# Side-chain swaps in a nanobody against a Bro-N domain-containing protein

The target is a Bro-N domain-containing protein from Enterobacterales.

Target sequence: MAALSIQPISFSFRETHDIRIHLINAEPWFCLKDVCEVLTVDRTSRLLRELDRKGWANCHTSTEGGEQQLVYVNEPNLYRIIFRSNKPEAKQFQNWVFDDVLPTIK

Starting nanobody, numbered sequentially along the chain: QVQLVESGGGLVQAGGTLKLSCAASGSVDDLIERAWYRQAPGKQRELVASIFFDDDTNYADSVKGRFTISKDNAENTLYLRMNSLKPEDTAVYYCKATVFRDVLLYSYWGQGTQVTVSS

Folding the sequences together gives this model.
Amino acid sequence: MAALSIQPISFSFRETHDIRIHLINAEPWFCLKDVCEVLTVDRTSRLLRELDRKGWANCHTSTEGGEQQLVYVNEPNLYRIIFRSNKPEAKQFQNWVFDDVLPTIK
Amino acid sequence: QVQLVESGGGLVQAGGTLKLSCAASGSVDDLIERAWYRQAPGKQRELVASIFFDDDTNYADSVKGRFTISKDNAENTLYLRMNSLKPEDTAVYYCKATVFRDVLLYSYWGQGTQVTVSS
Repeated sequence: MAALSIQPISFSFRETHDIRIHLINAEPWFCLKDVCEVLTVDRTSRLLRELDRKGWANCHTSTEGGEQQLVYVNEPNLYRIIFRSNKPEAKQFQNWVFDDVLPTIK
Repeated sequence: QVQLVESGGGLVQAGGTLKLSCAASGSVDDLIERAWYRQAPGKQRELVASIFFDDDTNYADSVKGRFTISKDNAENTLYLRMNSLKPEDTAVYYCKATVFRDVLLYSYWGQGTQVTVSS
């Protein structure tokens, strides 16, 4: 029923982090939790409010008393997160997307 | 953790008006979206209307111009004003709240309130 039952593809960033990626209409959507772990984002509570709402999607995970969902962001929202990061890993992560992820998906 | 309690459902004649309420309690500071869904017997639950933290709204085509979603942040209450009701609007109406916490979305549902529109 939910269109989000398809399993994501995992890509390895620097062999230290796995980034889950869904392909939606042949475009990559990145697991926000995985991205935030790579970039060690400190201020996550307001993160979604600062992104483009059309650029996020959720994948259902059922629990008793409530549903838990992973958030996936499209490429523009990913860059919004990267460009706001002051961490040295941000540039490396951006290069990895261009050098490894996008060529594999195309 | 968010608890949702709907009220305001009932029996109404076609062309009538109802106002549904959904009181939210618990950890409500992280709310990013609230919505009304409905489910008629034998049908899938469908989105009726939604409202985001910044007051942006969406409506199903079948209710545009007749239903209005609104919220009262001081009371943590979501409303659905339903005008010009039709028998096709008969369903259980559910309140849904979505919070963003720890880089995850959590969804919570109320128990539902029955709306019955007689012809």

All structures and outcomes described here are predictions from a structural model, plausible but not measured.

## F53W+F100L

The starting nanobody is the first template, the best design so far against which each mutant is judged. Its F53, in CDR2, lies against target R49, and its F100, in CDR3, against target L32 and L48. Introduce F53W+F100L and what you get is a steep decline in predicted binding. The mutant has no reliable docked position, so contacts cannot show which swap is responsible. The template stays.

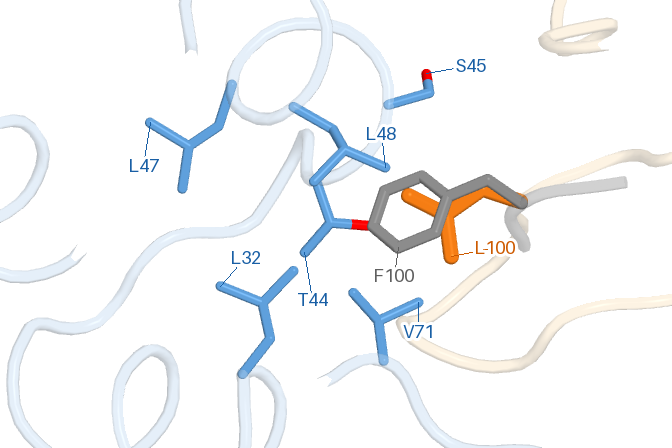
F100L beside target L32, L48 and V71, with the old side chain gray, the new one orange and target residues blue. These views use one predicted model apiece and draw its polar contacts as dashes; the text goes by what most predictions agree on, which may be fewer bonds.

## D54S+L105G

Nanobody D54 forms a salt bridge with target R53, while L105 touches target N58 and V71 and pairs its backbone with Q69. The predicted status of D54S+L105G is affinity greatly diminished versus the template. No dependable complex emerges. Losing a charge and a hydrophobic side chain together may loosen both CDR2 and CDR3, and neither swap is kept.

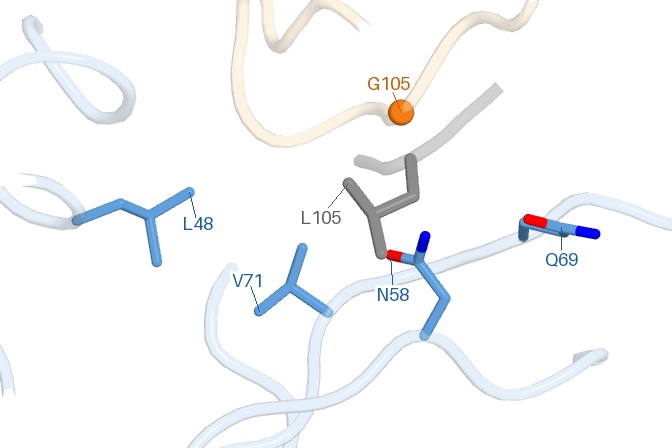
L105G near target N58, Q69 and V71.

## F53W+F100W

Nanobody F53 again starts against target R49, and F100 against target L32 and L48. For F53W+F100W, the computed binding verdict is neutral, and the template stands.

W53 spreads across target R49, R53 and W56. W100 meets target L32, S45, L48 and V71 and hydrogen-bonds to the T44 backbone, though nanobody L105 loses target N58. This mutant differs from F53W+F100L only at position 100, so tryptophan clearly outperforms leucine in this background, probably because a broad ring covers the hydrophobic patch better.

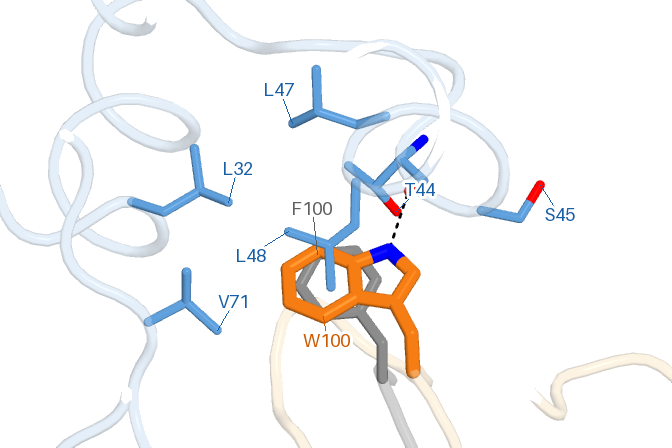
F100W among target L32, T44, S45, L48 and V71.

## V103A+L104I

In CDR3, V103 contacts target L32, K33, C36 and T44, and L104 rests on target L70. The outcome for V103A+L104I is a binder predicted to be tighter than the template, and it becomes the new template.

A103 stays against target K33 and T44, and I104 meets target K33 and Q68. The backbones of nanobody D102 and A103 now hydrogen-bond to target T44, which F100 also reaches, and nanobody D30 gains target S45. Nanobody Y106 and S107 give up target Q68 and E67. The pair may let the loop settle closer to T44, outweighing those losses.

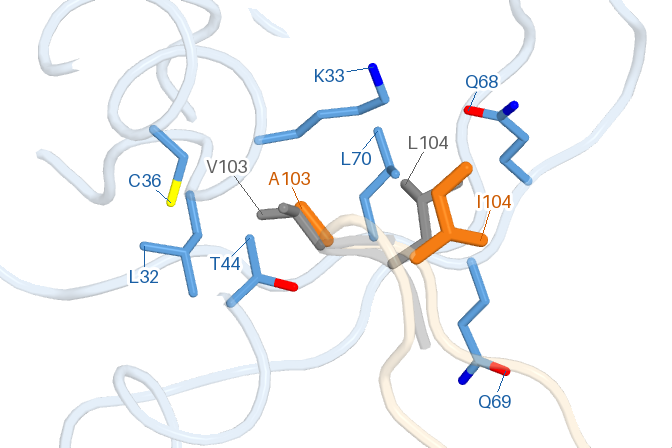
V103A+L104I beside target K33, T44, Q68 and L70.

## L31W+D54W

Nanobody L31, in CDR1, hydrogen-bonds through its backbone to target R49, and D54 pairs with target R53. Introduce L31W+D54W and predicted binding falls sharply, so the template is unchanged. The model cannot place this mutant with confidence. The lost charge or the added bulk could each be to blame.

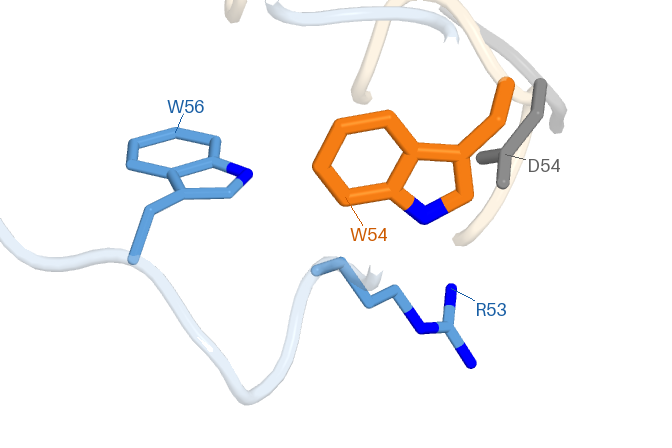
D54W near target R53 and W56.

## I32M+S107Y

In the template, I32 only grazes target L48 and R49, and S107 hardly reaches target Q69. With I32M+S107Y, modelled affinity is roughly retained. Both new side chains make fuller contact with those same neighbors, yet this brings no evident gain, and neither swap is carried forward.

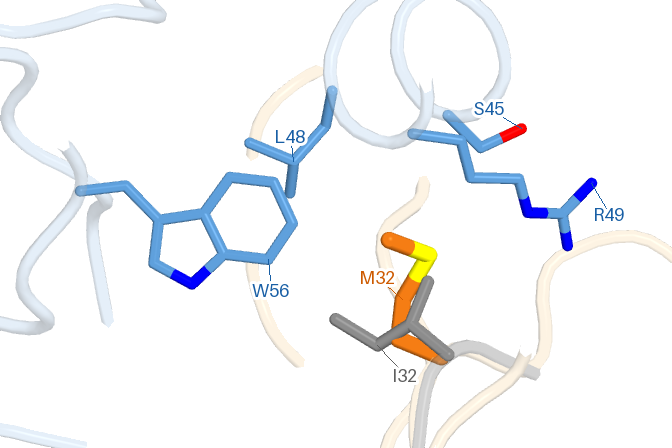
I32M beside target L48 and R49.

## D54W+S107Y

Nanobody D54 holds its salt bridge to target R53, and S107 skims target Q69. Looking at D54W+S107Y, the predicted verdict is strongly unfavorable, and the template remains.

Y107 lies against target Q69 and W54 against target R49, while target R53 loses its contacts with nanobody F53 and D56 as well. Since S107Y is tolerated alongside I32M, the likelier cause is D54W, whose original aspartate may hold CDR2 around the arginine.

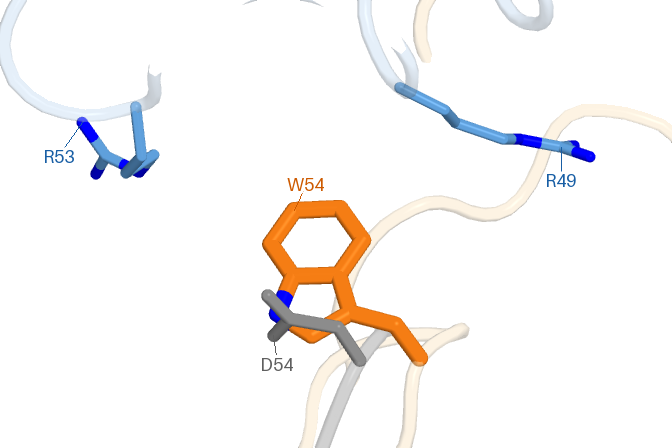
D54W with target R49 and R53.

## I104T+L105F

Nanobody I104 touches target K33 and Q68, and L105 sits among target N58, Q69 and V71. The I104T+L105F mutant is expected to bind far more loosely than the template and is set aside.

T104 hydrogen-bonds to target N58 and the Q69 backbone. F105 reaches target L48 and W56 but no longer pairs with Q69. Nanobody A103 now bonds to the backbone of target V71, and both it and D102 release target T44. CDR3 appears to slip along the target strand, with the new bonds a poor exchange for the old.

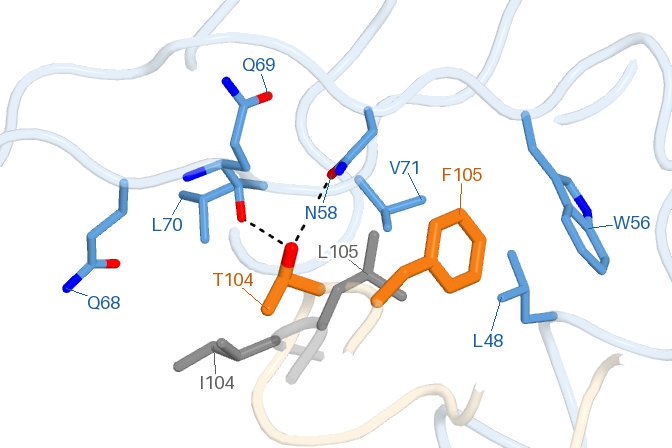
I104T+L105F among target L48, W56, N58, Q69 and V71.

## F53L+F100L

The template's F53 lies along target R49 and R53, and its F100 covers target L32, T44, L48 and V71. Introduce F53L+F100L and the result is a large decline in computed binding, so both rings stay.

L53 keeps only target R49, and L100 touches target T44, S45 and L48 but misses L32 and V71. Despite new contacts with target W56, the nanobody loses the D54 salt bridge and the backbone bonds from D29 and L31 to target R49. Leucine is hydrophobic but seems to lack the reach and flat face of a ring.

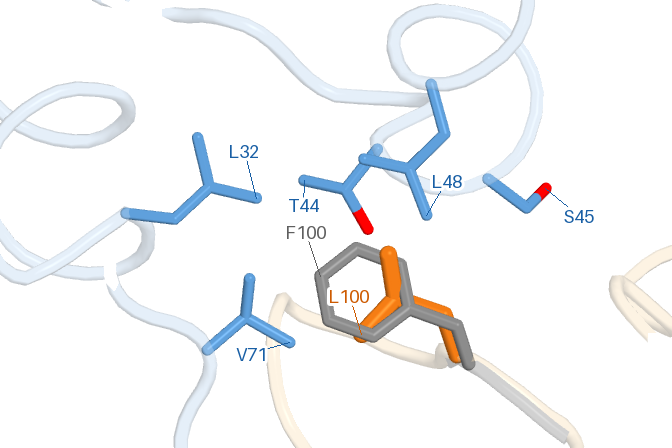
F100L among target L32, T44, S45, L48 and V71.

## D30N+F53Y

Nanobody D30 touches target S45, and F53 touches target R49 and R53. The status of D30N+F53Y is diminished predicted affinity, and the pair is not adopted.

Both new residues keep the same neighbors, and nanobody I32 gains target W56. Farther away, CDR3 loses contacts with target T44 and K33. Removing a negative charge near an arginine-rich surface might contribute, but the local contacts do not explain the decline.

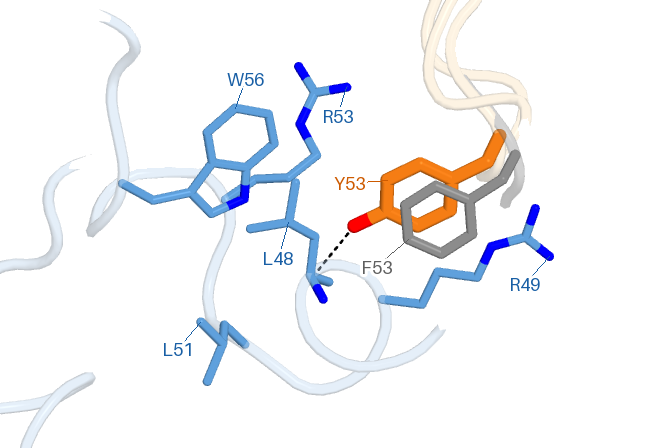
F53Y near target R49, R53 and W56.

## F53L+F100Y

Nanobody F53 spans target R49 and R53, while F100 occupies the patch around target L32 and L48. For F53L+F100Y, the modelled binding verdict is heavily unfavorable, leaving the template in place.

The nanobody shifts. L53 only brushes target R49, and Y100 contacts target T44, S45, L48 and V71 but not L32. Nanobody E33 gains a salt bridge to target R53, but CDR1 loses its backbone bonds to target R49. That loss occurs in both F53L mutants, suggesting that a ring at 53 supports CDR1, although position 100 changes each time too.

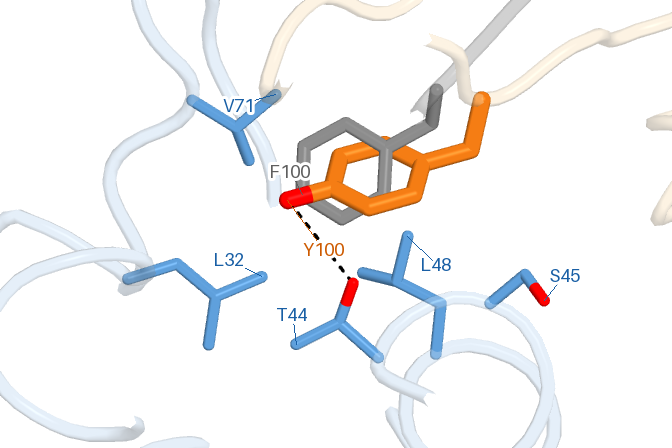
F100Y among target L32, T44, L48 and V71.

## F52Q+L105Y

Nanobody F52 leans on target R53, and L105 on target N58, Q69 and V71. The outcome for F52Q+L105Y is a binder predicted to be much looser than the template, and it is dropped.

Those contacts persist, and Y105 even adds a hydrogen bond to target N58, while nanobody I104 loses target K33. So small a change hardly explains the result, though burying more polar groups may be costly.

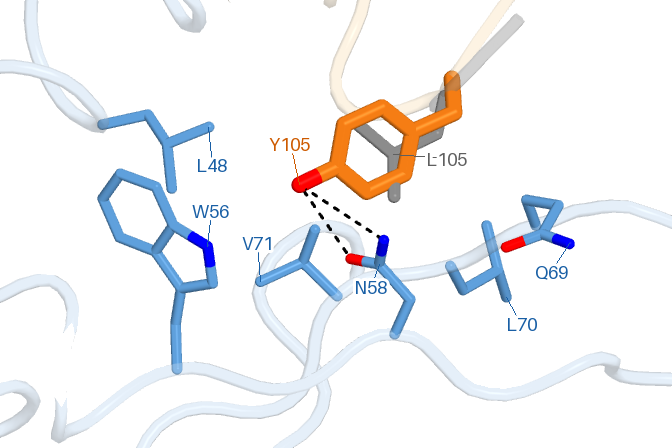
L105Y beside target N58, Q69 and V71.

## F52M+F53Y

Nanobody F52 and F53 both touch target R53, and F53 also meets target R49. Introduce F52M+F53Y and what you get is an improvement in predicted binding. These swaps join V103A+L104I in the template.

M52 maintains contact with target R53. Y53 keeps both arginines, adds target W56 and hydrogen-bonds to the backbone of target R49. A ring that also donates a hydrogen bond plausibly suits this site. However, D30N+F53Y is predicted to weaken binding, so the accompanying swap matters and the credit belongs to the pair.

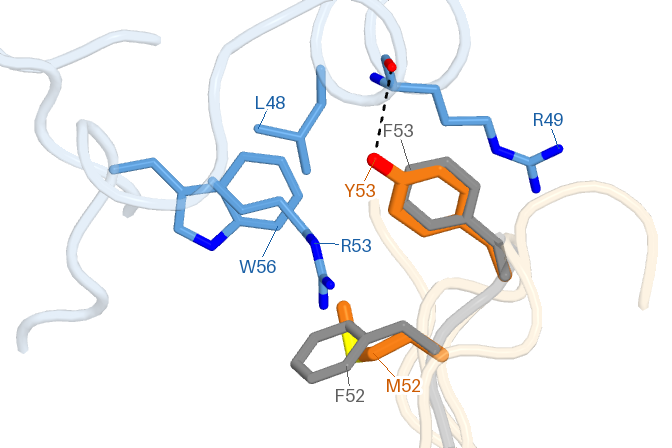
F52M+F53Y beside target R49, R53 and W56.

## Y53K+L105Y

The template's Y53 engages target R49, R53 and W56, and its L105 lies against target N58, Q69 and V71. With Y53K+L105Y, computed affinity is severely diminished, and the template holds.

The nanobody docks differently. K53 finds no lasting partner, while Y105 pairs with the backbone of target S10 and S12 and touches target F11 and T104. Repulsion between lysine and the target arginines may help drive the move, though L105Y could also contribute.

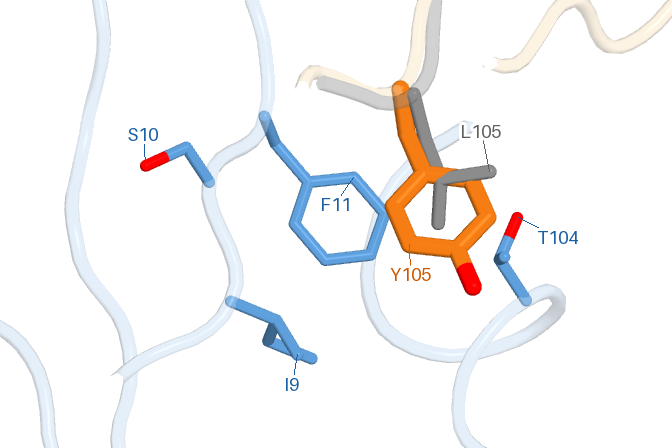
L105Y near target S10, F11 and T104, with the old nanobody laid onto the new pose.

## D54S+I104M

Nanobody D54 pairs with target R53, and I104 contacts target K33 and Q68. Looking at D54S+I104M, the predicted verdict is very unfavorable, and both swaps are discarded.

M104 keeps its neighbors and adds target L70. S54, however, makes no stable contact, and nanobody D56 also lets go of target R53. This echoes D54W+S107Y with a small replacement, suggesting that the missing carboxylate matters more than size.

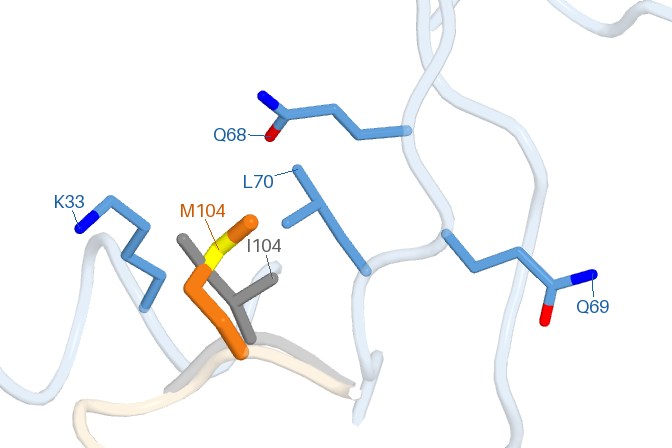
I104M beside target K33, Q68 and L70.

## I32Q+M52D

Nanobody I32 rests against target L48, and M52 against target R53. The I32Q+M52D mutant is expected to bind far more weakly than the template and is not kept. It has no trustworthy pose to interpret. An acid near arginine looks attractive, but these positions may need nonpolar surface, consistent with the poor showing of F52Q+L105Y.

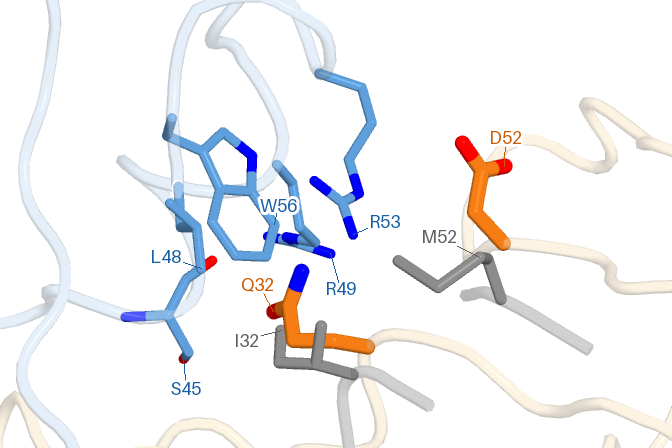
I32Q+M52D near target L48, R49 and R53.

## D56S+D102E

Nanobody D56 makes a salt bridge with target R53, and D102 bonds through its backbone to target T44. Introduce D56S+D102E and there is no clear shift in predicted binding, so the template stays.

S56 hydrogen-bonds to target R53, and E102 preserves the backbone bond. A neutral polar group probably suffices at 56 while D54 supplies the charge, and a backbone contact need not depend on side-chain length.

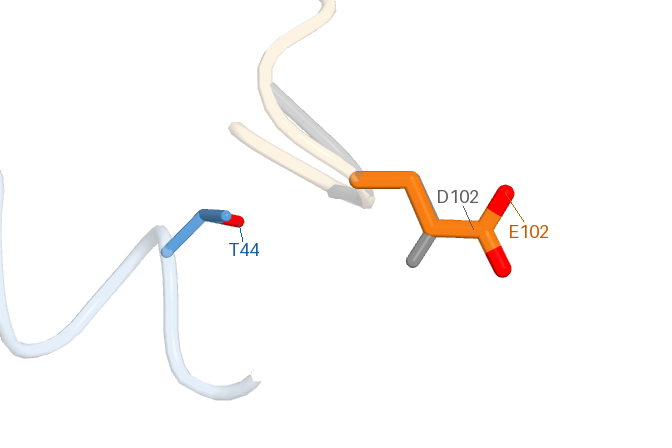
D102E beside target T44.

## L31T+F100R

The backbone of nanobody L31 bonds to target R49, and F100 nestles among target L32, T44, S45, L48 and V71. The predicted status of L31T+F100R is affinity far below that of the template, which is retained. No convincing pose is found. Placing a positive charge on a hydrophobic patch flanked by target arginines is a likely cause, though L31T is not tested alone.

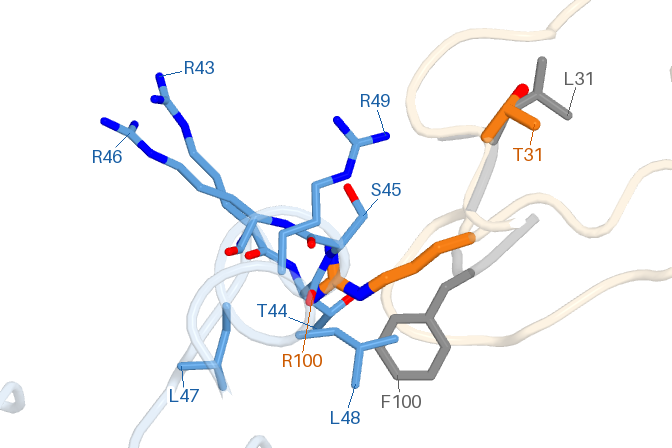
L31T+F100R near target R43, R46, L48 and R49, with the mutant laid onto the earlier design's pose.

## What the target asks of a binder

The best design carries F52M+F53Y+V103A+L104I. It is predicted to bind far better than the starting nanobody, with moderate confidence in the modelled interface.

Final sequence: QVQLVESGGGLVQAGGTLKLSCAASGSVDDLIERAWYRQAPGKQRELVASIMYDDDTNYADSVKGRFTISKDNAENTLYLRMNSLKPEDTAVYYCKATVFRDAILYSYWGQGTQVTVSS

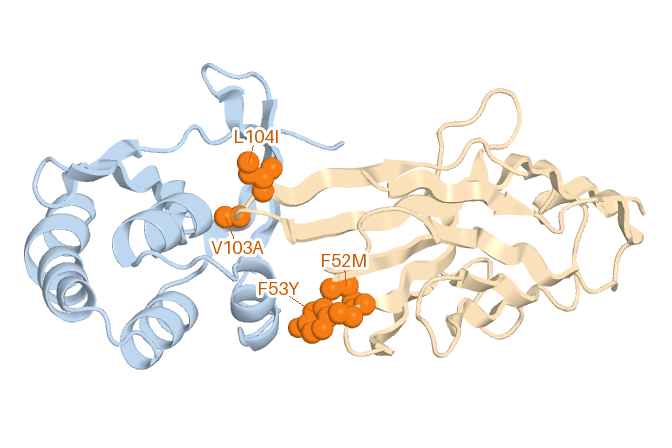
The whole final complex, with the target pale blue, the nanobody pale orange and the side chains of F52M+F53Y+V103A+L104I as orange spheres.

Around target R49 and R53, the predictions favor a CDR2 with a nonpolar residue at 52, an aromatic ring at 53 and aspartate at 54. Methionine with tyrosine is the best pairing tried at 52 and 53, and position 56 appears to accept serine. CDR1 assists through D30 at target S45, the L31 backbone at target R49 and a nonpolar residue 32 at target L48.

In CDR3, they favor phenylalanine or perhaps tryptophan at 100, over target L32, L48 and V71. The A103 and I104 pair goes with backbone bonds to target T44, and leucine at 105 with backbone pairing to target Q69.

The predictions disfavor mutants that remove D54, strip the ring from 53 or 100, make 52 polar or replace L105. Because all swaps come in pairs, these preferences remain inferences. Extra contacts alone do not ensure better predicted binding, especially when they cost the nanobody its hold on target T44, R49 or R53.